# Editing an antibody Fv against a Burkholderia TfoX N-terminal domain-containing protein

Target sequence: MSWQAEKAHGEEIAYRLAPLGKVEVARFFSGAAMRLDGVMFGFMSRGSLFLRVDDVNRPAFVAAGMGPFSYERPTRTVALEGYYETPADVLEDAGALFDWCRGAYRAALLAGVPKRKAKAVVKPASKPASKRTAKPVAKPAAKSPPKRNKI

Starting Fv: VH: QVQLVQSGPEVKKPGASVKVSCKASGYTFTDYYISWVRQAPGQGLEWLGWIVDTLRMTNYAQKFQGRVTMTTDTSTSTASMELRSLRSDDTAVYYCARGPLFIEQLENLKNGDEANPWGQGTLVTVSS VL: DIQMTQSPVSLSASVGDRVTITCRASQSIYDELNWYQQKPGRAPKLLIYYATKLVTGGPSRFSGRGSETEFSLTISSLQPEDFATYYCQQNDGWSHTFGQGTKLEIK

In silico complex, binder last:
């Protein structure tokens, strides 16, 4: 997935998030980070927005049938449990997008306040597989650029 | 000045574990990621994984998944890498290196030596 | 995993020569490629990031080109300090695979 494609999509979302504040789109590894006041609350990858979650906001993502950012390895799918895919209907609704991004921003702020050693990865071999096998997600890499409706 | 100082050399037997530490100074530890790379004698560079403390994220090379654990301690600005179930072909120099989270961290540098600082390396020898 | 193949494996050249080292990815990595220089007994040093961008203060005789699957590092006029081993590294996605290296030796 090209940085230029991810940047363009992120900027479109940042424009729609103006009520939240000045959201910056920054190059982050091979994707585009969404930052507010220097704090990354999500990132663009494979045409989707992945938002920071914690125990407070994760249930809404799960209820919408969304899962964590994942990629394929030859032996298994690896998941990053701190970031969940945003439902398409949330992306299309300005009010919902604002609420979910505000929740992600809160989660990102709280993640920067250490209380004990950070947890980096959920154990992949022993994770109950109901969500992951139900979504063994063949998204090892982005297949197509995000849709862009204007320039 | 930016520095990454690693723990001293280790000699281990097959089946043991090793933990290599990397203490960072001269920059805000949480603004960058730490990558771990090894080099066996006479061989090329091999990436083991990275850790991003502020995002609570790690990613390990497939070859090491299940055998490696990377951690950070923000209060001491220290990254650590533990490799378990050692084999003789794990004999190598292990490096930590700092990488940028954002491209502007490379574009705004006054001193290019701070673009990608590496530790001095830690020799780990695994022999019977 | 993305395989990175460097060519040549080794190269002999004289001071003042123009040399080019190539790196091929097994799938598109766009511009997500770094070049490193390593001298014996030393840690590698970053020269080029994002395929074409020279690290601040790096020697202008080094340049990177390419995108997608084909990349090259060119040294326009070799200096004595340039004899080293050079590595490409992809960082597309979440893994950061290195090429096998190209040793540049004095002729």

The site on this TfoX domain protein includes an aromatic patch at target Phe28 and Phe29, where a strand runs into a loop. Target Met40, Phe43, Phe69 and Leu80 add nonpolar surface, while Arg27, Arg35, Arg52 and Arg73 supply positive charge.

All structures and binding effects here come from computation, and none has been measured. Numbering is sequential along each chain rather than by an antibody scheme. Each design is built on the best one so far, called the baseline.

## Light-chain CDR-L1 and CDR-L3

The first design makes light-chain D31A in CDR-L1. The starting Fv cannot be placed reliably on the target, so Asp31 has no assignable partner. The variant is predicted to be a worse binder than the baseline and is dropped. Its placement is also uncertain, leaving no contacts to explain the result.

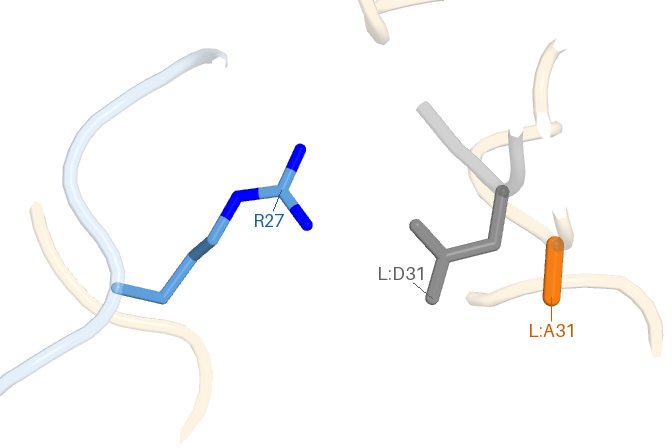
Light-chain D31A with target Arg27, showing the old side chain in gray, the new one in orange and the target in blue. Only one of the repeated predictions is pictured each time, with dashes for its possible hydrogen bonds; only those that persist from model to model count as bonds in the text.

Next is light-chain G93N in CDR-L3, where the glycine's contacts are likewise unknown. The edit is predicted to benefit binding and enters the baseline. The Fv now has a defined pose, with Asn93 just grazing target Ser30. So light a contact explains little, but replacing a flexible glycine may help the loop hold its shape.

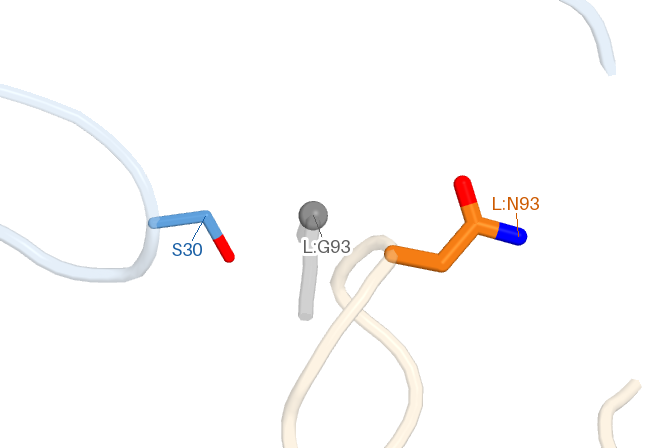
Light-chain G93N with target Ser30.

Light-chain D31W replaces an aspartate that, in this baseline, forms a salt bridge with target Arg27. The modelled interface is plausibly far less stable, so Asp31 stays. With tryptophan there is no longer a dependable pose. Both a small and a large neutral replacement have fared poorly, which suggests that the negative charge matters.

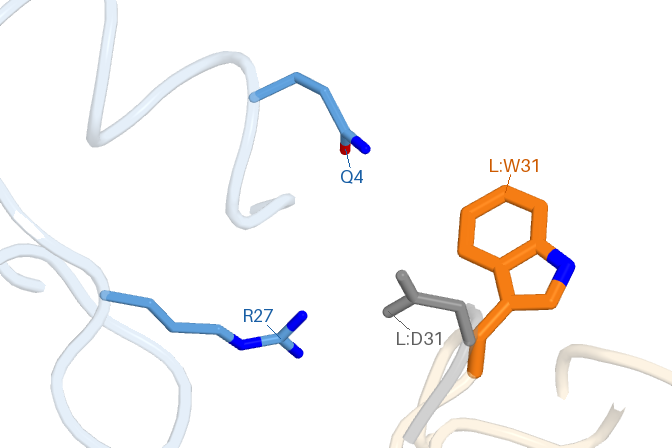
Light-chain D31W with target Gln4 and Arg27.

## Heavy-chain loops and the aromatic patch

Heavy-chain T54V changes a CDR-H2 threonine that only brushes target Arg52. The prediction places it below the baseline, and it is set aside. Valine makes faint contact with target Arg52, Ala111 and Gly112. It has a methyl where threonine has a hydroxyl, but these marginal contacts do not show why that costs anything here.

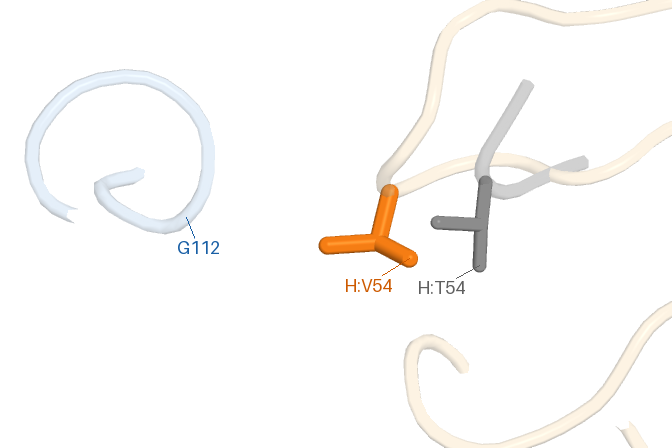
Heavy-chain T54V with target Gly112.

Heavy-chain I103E puts an acid in CDR-H3, where isoleucine rests against target Arg27. This variant is predicted to bind better than the baseline and replaces it. In a shifted pose, Glu103 still lies against Arg27 and adds a salt bridge and a backbone-to-backbone hydrogen bond to it. Glutamate probably suits the spot because its methylenes preserve some packing while its carboxylate complements the arginine.

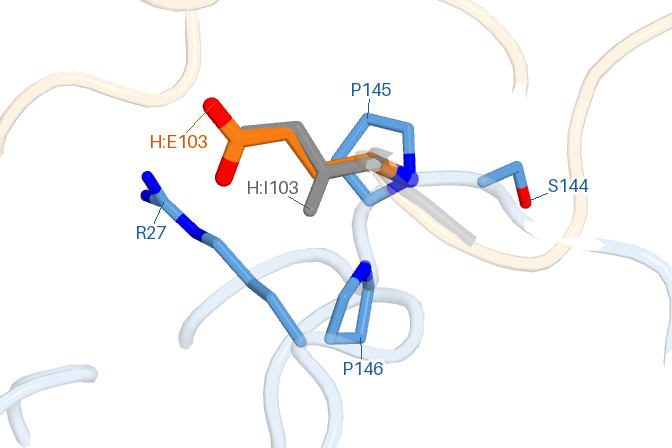
Heavy-chain I103E with target Arg27, Ser144, Pro145 and Pro146.

The next design combines heavy-chain E104D with light-chain E32T and W94F. Beforehand, Glu104 pairs with target Arg35, Glu32 pairs with target Arg27, and Trp94 sits against target Phe28, Phe29, Phe43 and Phe69. The combination is computed to help binding, and all three edits carry forward.

The pose moves, and the shorter Asp104 keeps the salt bridge. Thr32 gives up its ion pair to rest on target Ser30, while Phe94 contacts target Phe69. Smaller side chains may let the loops seat more comfortably, though no single edit can take the credit. Apparently, not every acid near target Arg27 is needed.

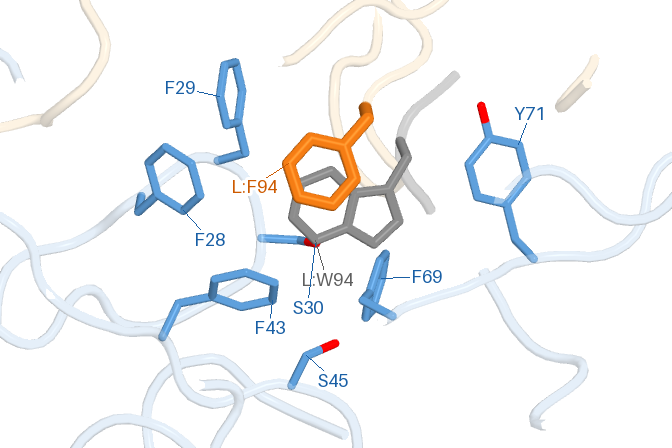
Light-chain W94F with target Phe28, Phe29, Ser30, Phe43, Ser45, Phe69 and Tyr71.

Heavy-chain F29S, T54H and D104E come together. The binder's Phe29, in CDR-H1, has no lasting target contact, Thr54 makes a backbone hydrogen bond to target Arg52, and Asp104 pairs with target Arg35. The resulting interface is predicted to be less stable, so the baseline stands.

Glu104 retains the salt bridge, Ser29 skims target Lys115, and His54 trades the Arg52 bond for glancing contact with target Ala111 and Gly112. As the pose shifts, heavy-chain Tyr60 also loses its backbone hydrogen bond to target Arg73. The lost bonds could explain the decline, but the responsible edit is unclear.

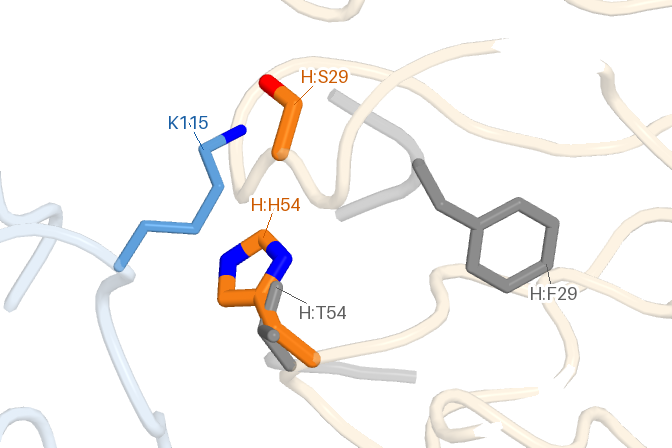
Heavy-chain T54H and F29S with target Lys115, the old binder superimposed on the new pose.

## CDR-L3 and the heavy-chain surface

Light-chain D92G removes a side chain from a residue that only just reaches target Ser30. It is computed to fall below the baseline and is not kept. Gly92 gains a backbone hydrogen bond to Ser30, but the Fv shifts. Heavy-chain Thr54 loses its bond to target Arg52, and heavy-chain Met57 comes away from target Phe28 and Tyr83. A looser CDR-L3 may therefore disturb contacts on the other chain.

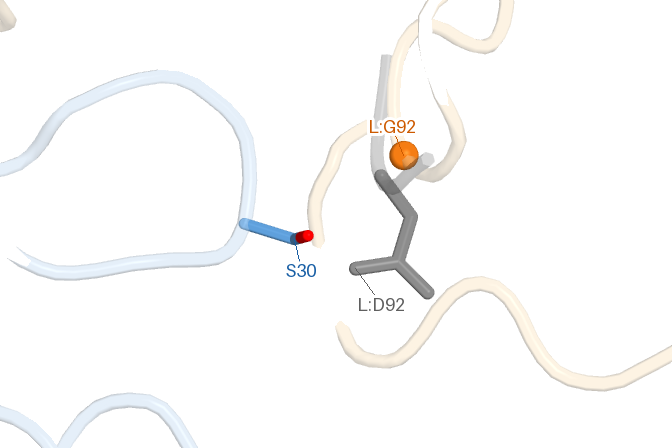
Light-chain D92G with target Ser30.

Heavy-chain T54M and D104Y replace, respectively, the threonine bonded to target Arg52 and the aspartate paired with target Arg35. The variant is expected to be a worse binder than the baseline and is discarded.

Met54 now leans on target Phe28, while Tyr104 lies against target Ala26 and Arg35, hydrogen bonding to the latter. In the altered pose, heavy-chain Leu55 reaches target Leu80, heavy-chain Met57 leaves target Phe28 and Tyr83 for Tyr71, and light-chain Thr32 leaves target Ser30. The new packing seemingly fails to repay these losses and those of the salt bridge and backbone bond.

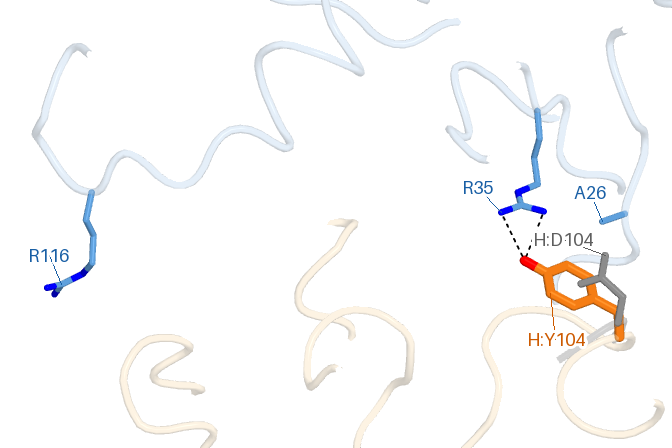
Heavy-chain D104Y with target Ala26, Arg35 and Arg116.

Heavy-chain K110S is paired with light-chain N93K. Lys110 has no consistent partner on the target, and Asn93 lightly touches target Ser30. The pair is predicted to harm binding, so neither edit stays.

Neither new residue holds a target contact. The pose changes, heavy-chain Met57 again swaps target Phe28 and Tyr83 for Tyr71, and light-chain Tyr30 loses its hydrogen bond to the backbone of target Met1. Lysine at position 93 may suit this arginine-rich site poorly, although its effect is not isolated.

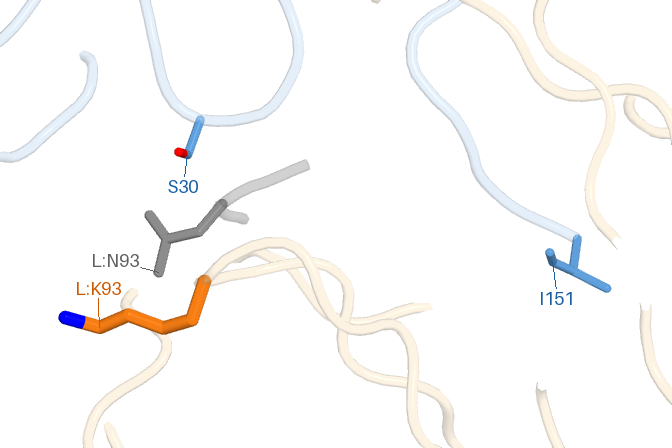
Light-chain N93K with target Ser30 and Ile151.

Heavy-chain E107L comes with light-chain H96F. Glu107 makes no persistent target contact, whereas His96 rests on target Phe29. The modelled interface is plausibly more stable, and both edits join the baseline.

Phe96 keeps the same partner, and Leu107 still has none. Elsewhere, new packing joins heavy-chain Asn59 to target Tyr71, heavy-chain Gln62 to target Arg73, and light-chain Phe94 to target Phe43. A nonpolar ring likely matches the aromatic patch better than histidine, but Leu107 could contribute indirectly.

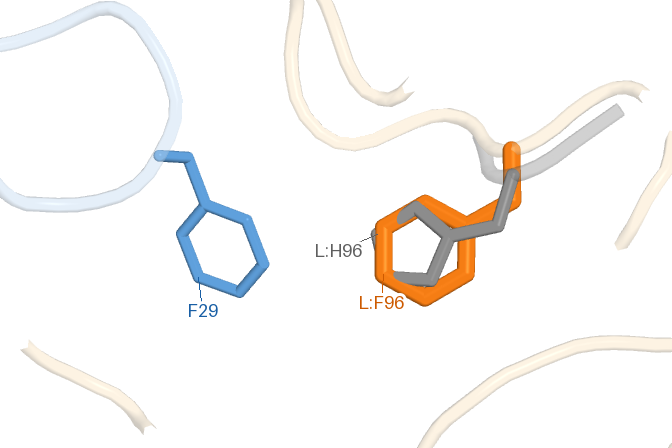
Light-chain H96F with target Phe29.

## CDR-H2 and the arginine contacts

This design makes heavy-chain D31N and T54V plus light-chain D31W. Heavy-chain Asp31 has no regular target partner, Thr54 now only grazes target Arg52 and Ala111, and light-chain Asp31 pairs with target Arg27. The prediction puts it far below the baseline, and it is dropped.

Asn31 remains unengaged, and Val54 brushes target Ala111 and Gly112. Trp31 spreads across target Ser2, Trp3, Glu6, Arg27 and Ser30 and hydrogen bonds to the backbone of target Phe29. Among other rearrangements, heavy-chain Glu103 regains a salt bridge to Arg27 that had lapsed, while heavy-chain Gln62 and Gln65 lose their packing on target Arg73 and Arg76. Given the earlier single edits, losing light-chain Asp31 is the likeliest cause, and broad contact seems no substitute for its charge.

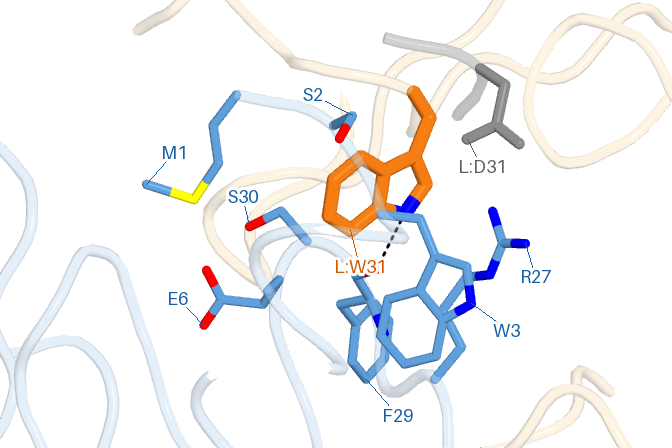
Light-chain D31W with target Met1, Ser2, Trp3, Glu6, Arg27, Phe29 and Ser30.

Heavy-chain T54V is next combined with heavy-chain L55Q. Thr54 skims target Arg52 and Ala111, and Leu55 nestles against target Phe28, Met40 and Tyr83. The variant is predicted to be a better binder and becomes the baseline.

With a shift in pose, Val54 makes a backbone hydrogen bond to target Arg52, and Gln55 hydrogen bonds to target Tyr83. Heavy-chain Arg56 gains packing and backbone pairing with target Glu81, and heavy-chain Trp50 meets target Leu80. Since T54V alone was unfavorable earlier, Gln55 may be what reseats the loop. The baseline has changed since then, however, so the credit stays with the pair.

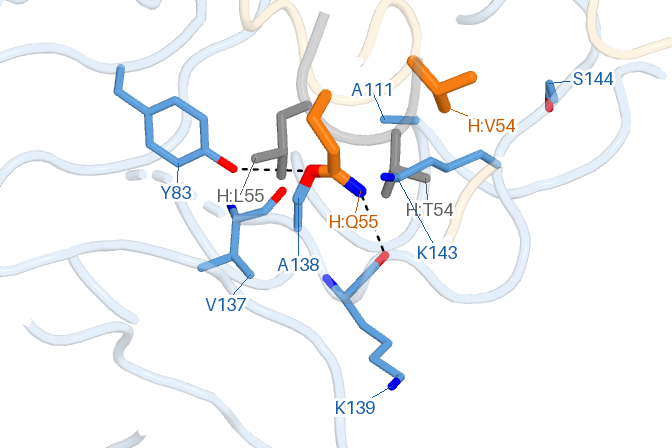
Heavy-chain L55Q and T54V with target residues including Tyr83 and Ala111.

Heavy-chain D104N accompanies light-chain F94I. Asp104 forms a salt bridge with target Arg35 while lying near the like-charged target Glu24. Phe94 sits among target Phe28, Phe29, Phe43, Ser45, Phe69 and Leu80. These edits are predicted to be very harmful to binding and are not kept.

Asn104 scarcely reaches Arg35, and Ile94 packs only against target Phe29, Ala79 and Leu80. The pose shifts, and the backbone bond to target Arg52 passes from heavy-chain Val54 to Gln55. Any relief of charge repulsion is probably outweighed by losing the salt bridge, the aromatic packing or both.

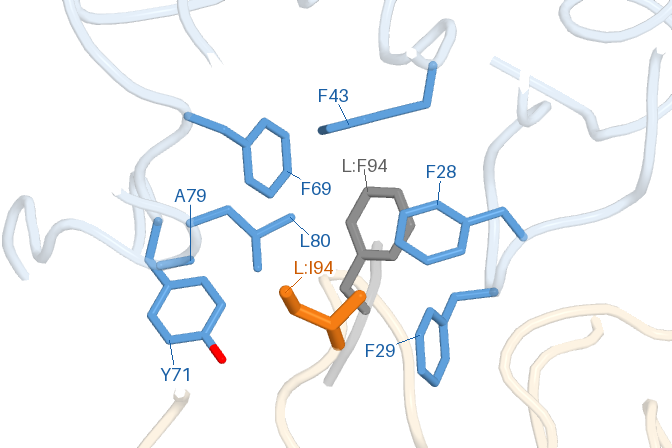
Light-chain F94I with target Phe28, Phe29, Phe43, Phe69, Tyr71, Ala79 and Leu80.

## The whole interface

The best design overall carries heavy-chain T54V, L55Q, I103E, E104D and E107L, with light-chain E32T, G93N, W94F and H96F. It is predicted to bind far better than the starting Fv, and its interface is modelled with confidence.

Its sequence: VH: QVQLVQSGPEVKKPGASVKVSCKASGYTFTDYYISWVRQAPGQGLEWLGWIVDVQRMTNYAQKFQGRVTMTTDTSTSTASMELRSLRSDDTAVYYCARGPLFEDQLLNLKNGDEANPWGQGTLVTVSS VL: DIQMTQSPVSLSASVGDRVTITCRASQSIYDTLNWYQQKPGRAPKLLIYYATKLVTGGPSRFSGRGSETEFSLTISSLQPEDFATYYCQQNDNFSFTFGQGTKLEIK

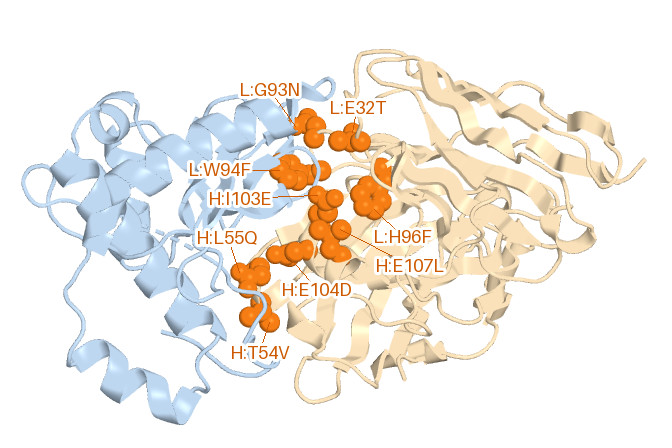
The final complex, with the target in pale blue, the binder in pale orange and side chains that differ from the start as orange spheres.

The predictions favor an aromatic core with acids at selected positions around it. Light-chain Phe94 and Phe96 and heavy-chain Tyr33, Trp50 and Phe102 cover the patch at target Phe28 and Phe29, helped by heavy-chain Met57. Light-chain Asp31 pairs with target Arg27, and heavy-chain Asp104 with target Arg35. Heavy-chain Glu103 is also favored, although in the final model it holds Arg27 through packing and backbone bonding.

Around this core, the models favor hydrogen bonding. Light-chain Asp92 bonds to target Ser30, light-chain Asn93 to target Ser30, Arg46 and Tyr71, and heavy-chain Gln55 to target Tyr83. The CDR-H2 backbone pairs with the target loop from Leu80 to Gly82, and the preference at heavy-chain position 54 appears to depend on its surroundings.

The predictions argue most directly against removing the charge at light-chain position 31 or placing glycine at light-chain position 92 or 93. Evidence from combined edits also discourages a neutral residue at heavy-chain 104, lysine at light-chain 93, isoleucine at light-chain 94, and changes that pull heavy-chain Met57 away from target Phe28 and Tyr83.